Client: My target is a Coenzyme Q-binding protein COQ10 START domain-containing protein from Chloroflexota, possibly just one domain of it.

Its sequence is: MIDSTLTIHVDAPPERVFALVADVEQWPRHLPHYRWVRRLRAEGARRTLEMAAWRGLPGLRGRGYPVRWTAVVEPDPAAKVLRFTHIGGPTTGMAVEWRISADGHGAWVTLRHRFRARLPLLAPLYEWVVEHMFIEHIAGRTLRAFKRLAEAAGAEGGP

My starting minibinder, 64 residues long, is: MRVFKSEEEVLEELRRELKEVIKAYLREKKLPEDEEIIDRLVEAFAEEFKDFIDVEGLLEELAR

What is the site like?

Consultant: The target offers a hydrophobic helical surface, including L125, Y126, W128, V129, M133 and F134, beside a strand running from Y65 to W69. Its R35, R55 and R68 supply positive charge. All the structures and binding effects here come from computation rather than experiment.

Client: The first round makes E13R, F45L and F52L in the binder. What happens?

Consultant: Initially, E13 touches target Y65, F45 touches target L125, Y126 and V129, and F52 lies against target V67, R68, W69, P90 and F134. Predicted affinity rises, so this becomes the parent, the best design so far, on which the next round builds. R13 adds target L57. Both leucines touch less, but L52 keeps the backbone hydrogen bond to target R68. Arginine's reach or the leucines' easier fit may help, though their effects cannot be separated.

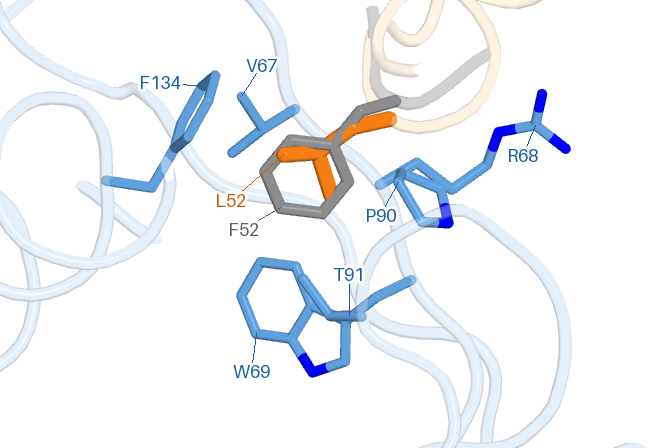
F52L is shown near target V67, R68, P90 and F134, with the old side chain gray, the new one orange and target residues blue. The close-ups each come from a single predicted structure, whose polar contacts are dashed; a bond that most other predictions lack is treated as absent in the text.

Client: What about L18F, A24G and E28D?

Consultant: L18 rests on target V129 and M133, while E28 contacts target W128 and A24 grazes it. Predicted binding is reduced, and the parent stays. The replacements keep the same partners, although binder I22 loses target L125. The contacts explain little, but glycine and aspartate may weaken the binder's first helix.

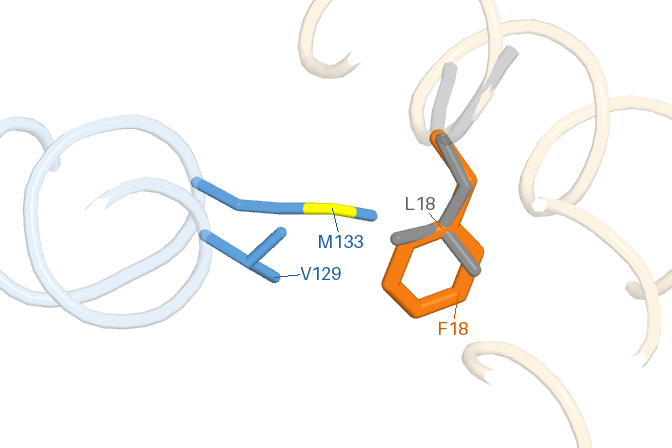
L18F is shown with target V129 and M133.

Client: And L41H, D51T and L52H, in the second helix?

Consultant: L41 touches target L122 and L125, D51 skims target R68 and P90, and L52 sits among target V67, P90 and F134. Predicted affinity falls sharply. H41 keeps only L125, and T51 has no stable contact. H52 meets target G89 and P90 and loses the backbone bond to R68. Histidine is probably too polar for these hydrophobic spots.

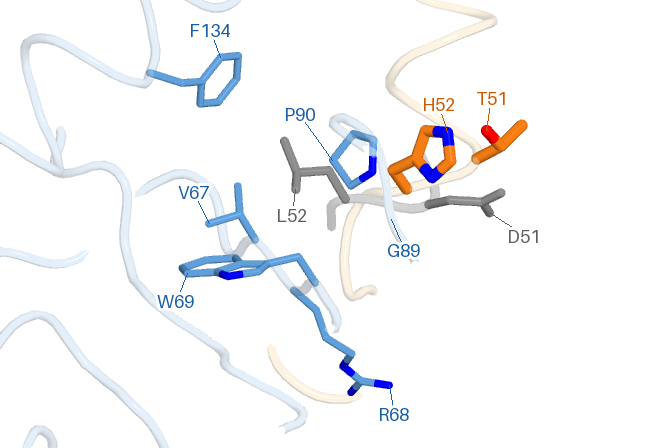
L52H and D51T appear beside target R68, G89, P90 and F134.

Client: How do L14M, E28F and L52D fare?

Consultant: L14 leans on target Y65 and E28 on target W128, while L52 bonds to the target strand. Predicted affinity is much lower. M14 and F28 keep their partners, but D52 touches only target P90 and loses the backbone bond. A charge in this greasy spot is the likeliest problem, though it is not tested alone.

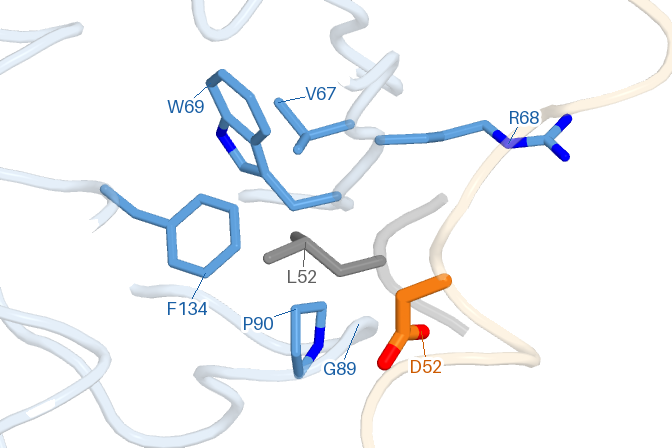
L52D is drawn with target V67, R68, P90 and F134.

Client: What comes of F4V, E28V and L45F?

Consultant: F4, in the binder's opening loop, contacts target L57, G64 and Y65. E28 touches target W128, and L45 touches target L125. Predicted affinity falls. F45 regains target Y126 and V129 and V28 keeps W128, but V4 has no lasting contact, and binder V3 loses target R63 and G64. Loosening that loop may outweigh the restored packing.

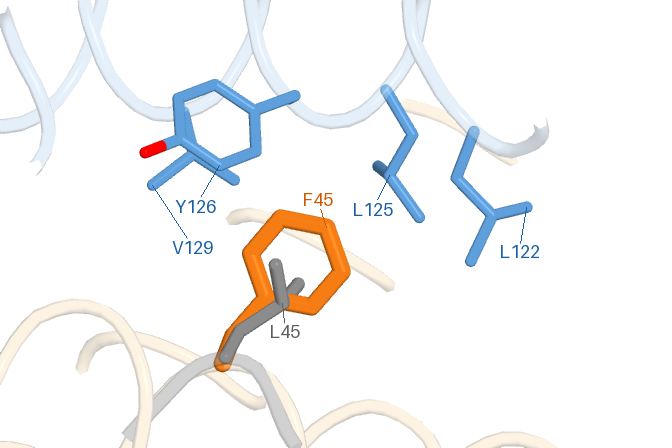
L45F is shown near target L125, Y126 and V129.

Client: Suppose the replacements are V3E and L14F?

Consultant: V3 lies against target W54, R63 and G64, and L14 against target Y65. The pair reduces predicted binding. F14 keeps Y65 and adds target M133 and F134, whereas E3 holds on to nothing steadily. The lost loop packing is the more plausible cost, which leaves the value of F14 open.

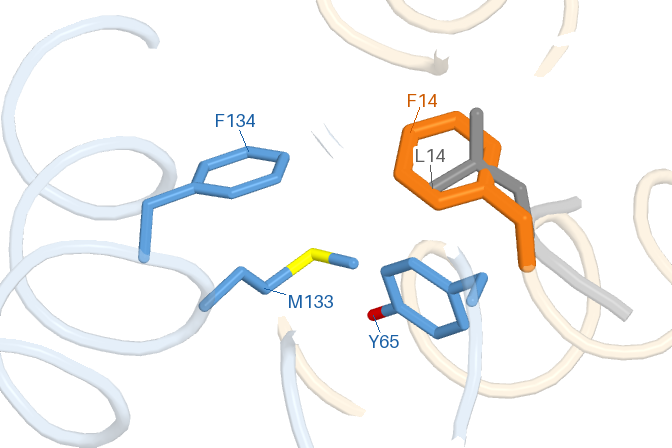
L14F appears with target Y65, M133 and F134.

Client: What do E17R and D54E do?

Consultant: E17 forms a salt bridge with target R55, hydrogen-bonds to target Y65 and touches target M133. D54 forms salt bridges with target R35 and R68, a hydrogen bond to target W36 and a backbone bond to target P66. Predicted affinity falls steeply. The binder cannot be placed reliably, so its new contacts are unknown. R17 might repel R55, and the longer E54 might fit aspartate's network poorly.

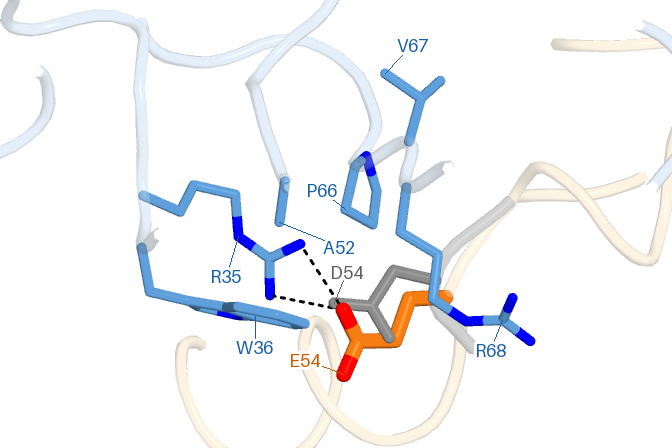
D54E is shown with target R35, W36, P66 and R68.

Client: And E17M with A24S?

Consultant: Again E17 engages target R55, Y65 and M133, while A24 just brushes target W128. Predicted binding is essentially unchanged, so the parent is retained. M17 still lies against Y65 and M133 without the polar bonds, and S24 hydrogen-bonds to W128. Either the R55 salt bridge is dispensable, or the new contacts offset its loss.

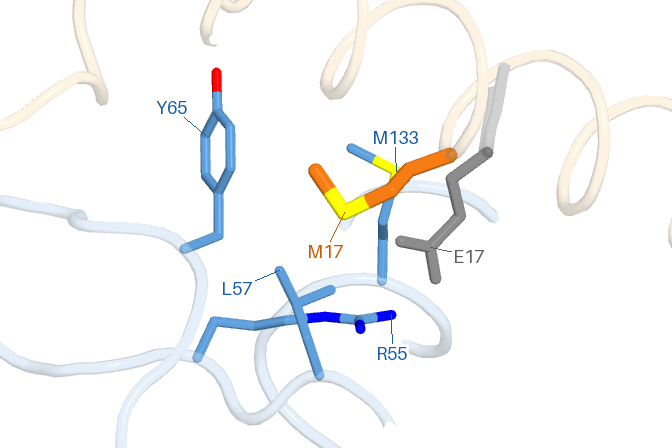
E17M is drawn beside target R55, Y65 and M133.

Client: What happens with E17D, Y25P and L45I?

Consultant: E17 has those same partners, Y25 covers target P124, L125 and W128, and L45 touches L125. Predicted binding is greatly reduced. The shorter D17 loses the salt bridge, P25 loses P124, and I45 adds target V129. Binder L18 and V21 both let go of target M133, suggesting that proline distorts the first helix.

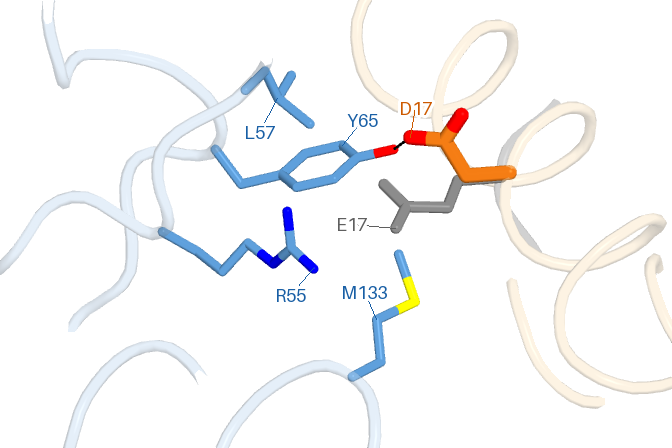
E17D appears near target R55, Y65 and M133.

Client: How about R2P and V10L?

Consultant: R2 has no regular partner, and V10 only just reaches target Y65 and P66. Predicted binding is improved, and both replacements pass into the parent. P2 likewise lacks a partner, but L10 settles against P66, and binder E56 gains a salt bridge with target R68. Leucine's extra length may fill a gap, and proline might also stiffen the loop.

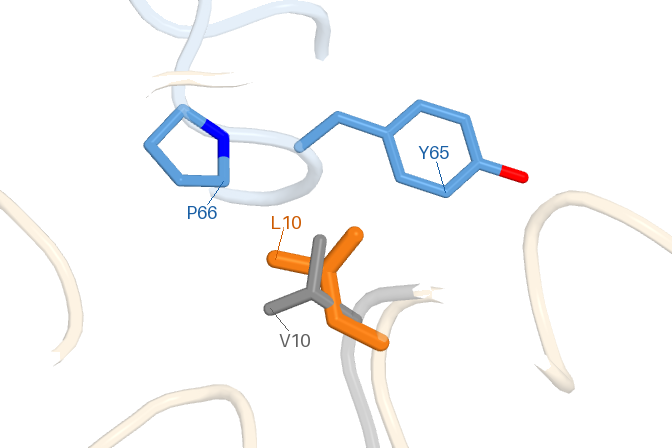
V10L is shown with target Y65 and P66.

Client: On that parent, what do L14F, A44R and F49L give?

Consultant: L14 touches target Y65, A44 has no stable contact, and F49 spans target P90, Y126, V129, V130 and F134. Predicted affinity is higher, and all three are carried forward. F14 adds target M133 and F134, R44 reaches target L122, and L49 keeps only Y126. The ring at 14 may take over packing on F134 from the ring at 49. That hints that V3E caused the earlier decline with L14F, though the background differs.

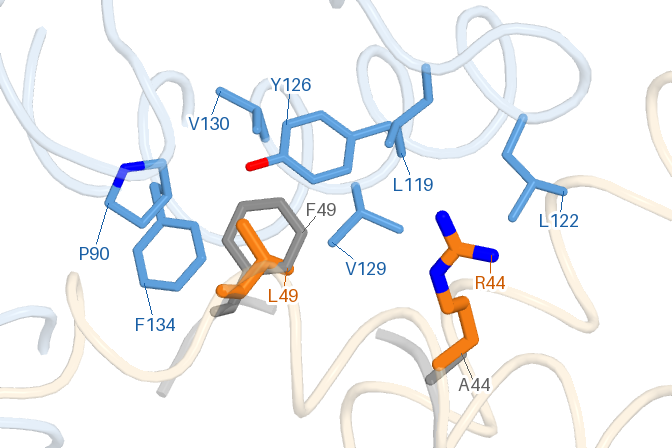
F49L and A44R are drawn with target L122, Y126, V129 and F134.

Client: What follows from L18V and L49W?

Consultant: L18 contacts target V129 and M133, and L49 contacts target Y126. This round leaves predicted affinity far lower. V18 loses V129, while W49 hydrogen-bonds to Y126 and spreads across target P90, V129, V130, M133 and F134. Those added contacts do not explain the result. Tryptophan may crowd binder F14, or valine may pack and support the helix less well.

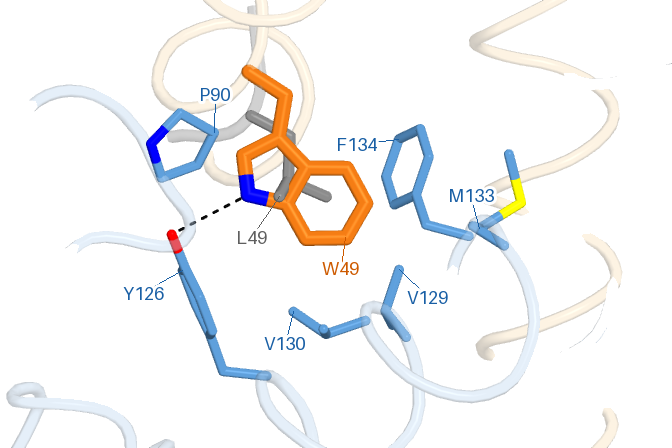
L49W appears among target P90, Y126, V130, M133 and F134.

Client: And L10F, E17Q and L18M?

Consultant: L10 sits on target Y65 and P66, E17 pairs with target R55, and L18 meets target V129 and M133. Predicted affinity is lower. F10 loses P66, Q17 keeps its hydrogen bond to Y65 but not the salt bridge, and M18 keeps its partners. Binder R13 also loses contacts with target L57 and Y65, so packing around that tyrosine may be disturbed.

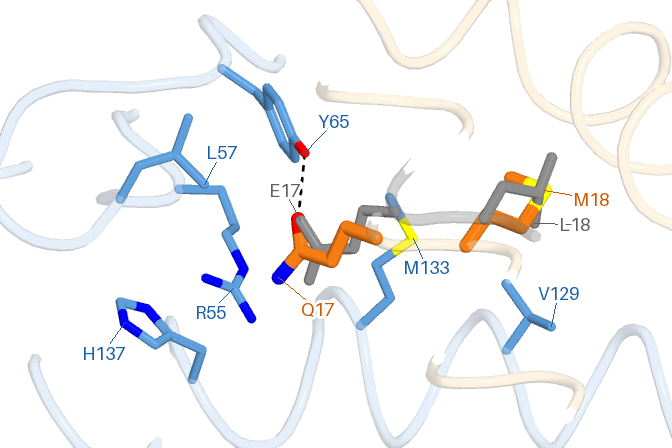
E17Q and L18M are shown near target R55, Y65, V129 and M133.

Client: What is the effect of L49R and E56R?

Consultant: L49 touches target Y126, and E56 has its salt bridge with target R68. With both arginines, predicted binding is reduced. R49 still touches Y126, but R56 finds no steady partner. Repulsion from R68 is a plausible cause, as is placing a charge beside the hydrophobic surface.

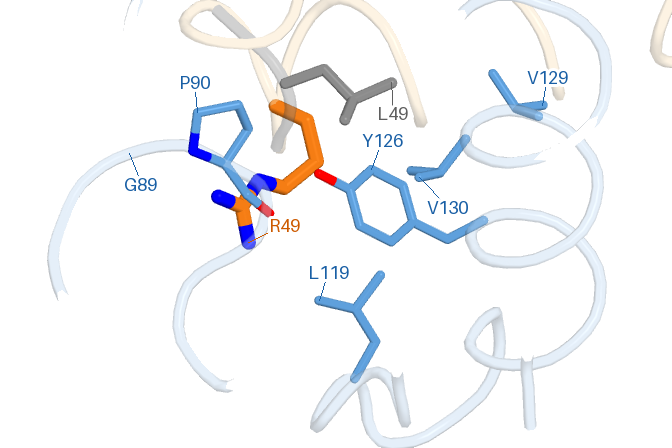
L49R is drawn with target P90, L119, Y126 and V130.

Client: How do E17L and L52V compare with the parent?

Consultant: E17 bonds to target R55 and Y65, while L52 touches target F134 and bonds to the backbone of target R68. Predicted affinity falls a long way. L17 lies against R55, Y65 and target M133 without polar bonds. V52 touches target P90 and F134 but loses the backbone bond. Since methionine at 17 is tolerated in an earlier round, I suspect that valine, branched close to the backbone, upsets the pairing with the strand.

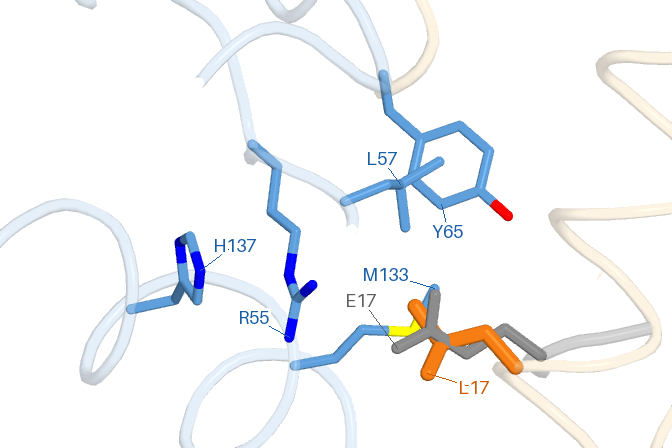
E17L appears beside target R55, Y65 and M133.

Client: What about V3I and L52W?

Consultant: V3 contacts target W54, R63 and G64, and L52 again has target F134 and R68. Predicted binding is reduced, so neither is kept. I3 adds target L60. W52 keeps the backbone bond and adds target R55, V67 and M133, but binder F14 and I53 both lose F134. The large ring seems to displace its neighbors.

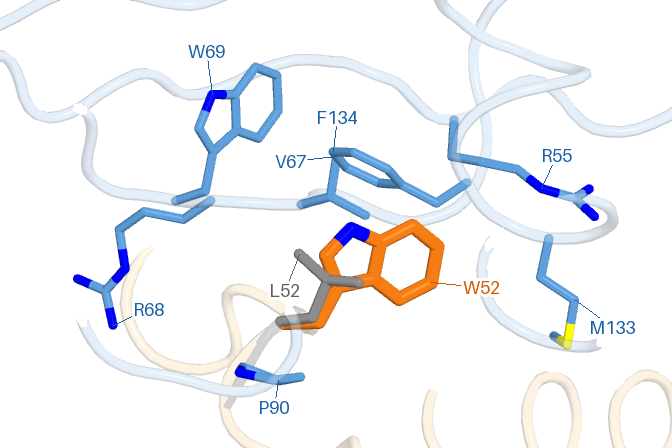
L52W is shown with target R55, V67, R68, M133 and F134.

Client: Which design comes out best?

Consultant: The one carrying R2P, V10L, E13R, L14F, A44R, F45L, F49L and F52L. Its predicted affinity is far higher than the starting design's, and its interface is modelled with confidence.

Its sequence is: MPVFKSEEELLERFRRELKEVIKAYLREKKLPEDEEIIDRLVERLAEELKDLIDVEGLLEELAR

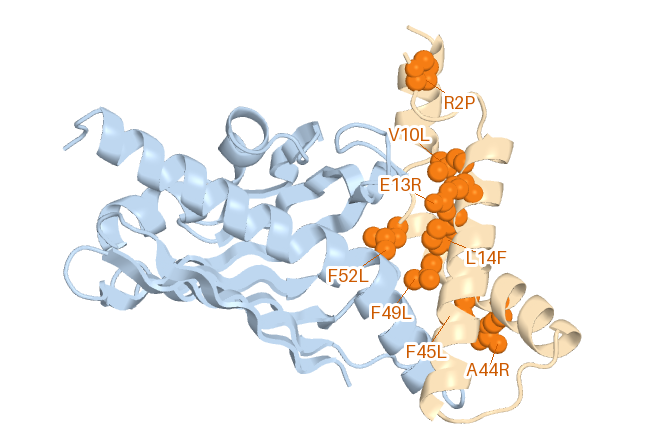
The final complex has the target in pale blue, the binder in pale orange and side chains changed from the start as orange spheres.

Client: So what does this target want from a binder?

Consultant: Because the replacements come in groups, individual preferences are inferences. The predictions favor surrounding target Y65 with binder F4, L10, R13, F14 and E17, with hydrophobic V3 holding the loop nearby. Methionine can also serve at 17, at least alongside S24. On the target's helical surface, they favor nonpolar packing from binder F14, L18, V21 and Y25, with leucines at 45 and 49. Along the strand, they favor a medium-sized hydrophobic residue at binder 52, preferably leucine, with its backbone bond intact, and acidic D54 and E56 facing the target's arginines.

They disfavor polar residues, valine or tryptophan at binder 52, tryptophan or arginine at 49, charge reversal at 17 or 56, and glycine or proline within the first helix. Extra contacts alone do not ensure higher predicted affinity, particularly when neighboring residues lose theirs.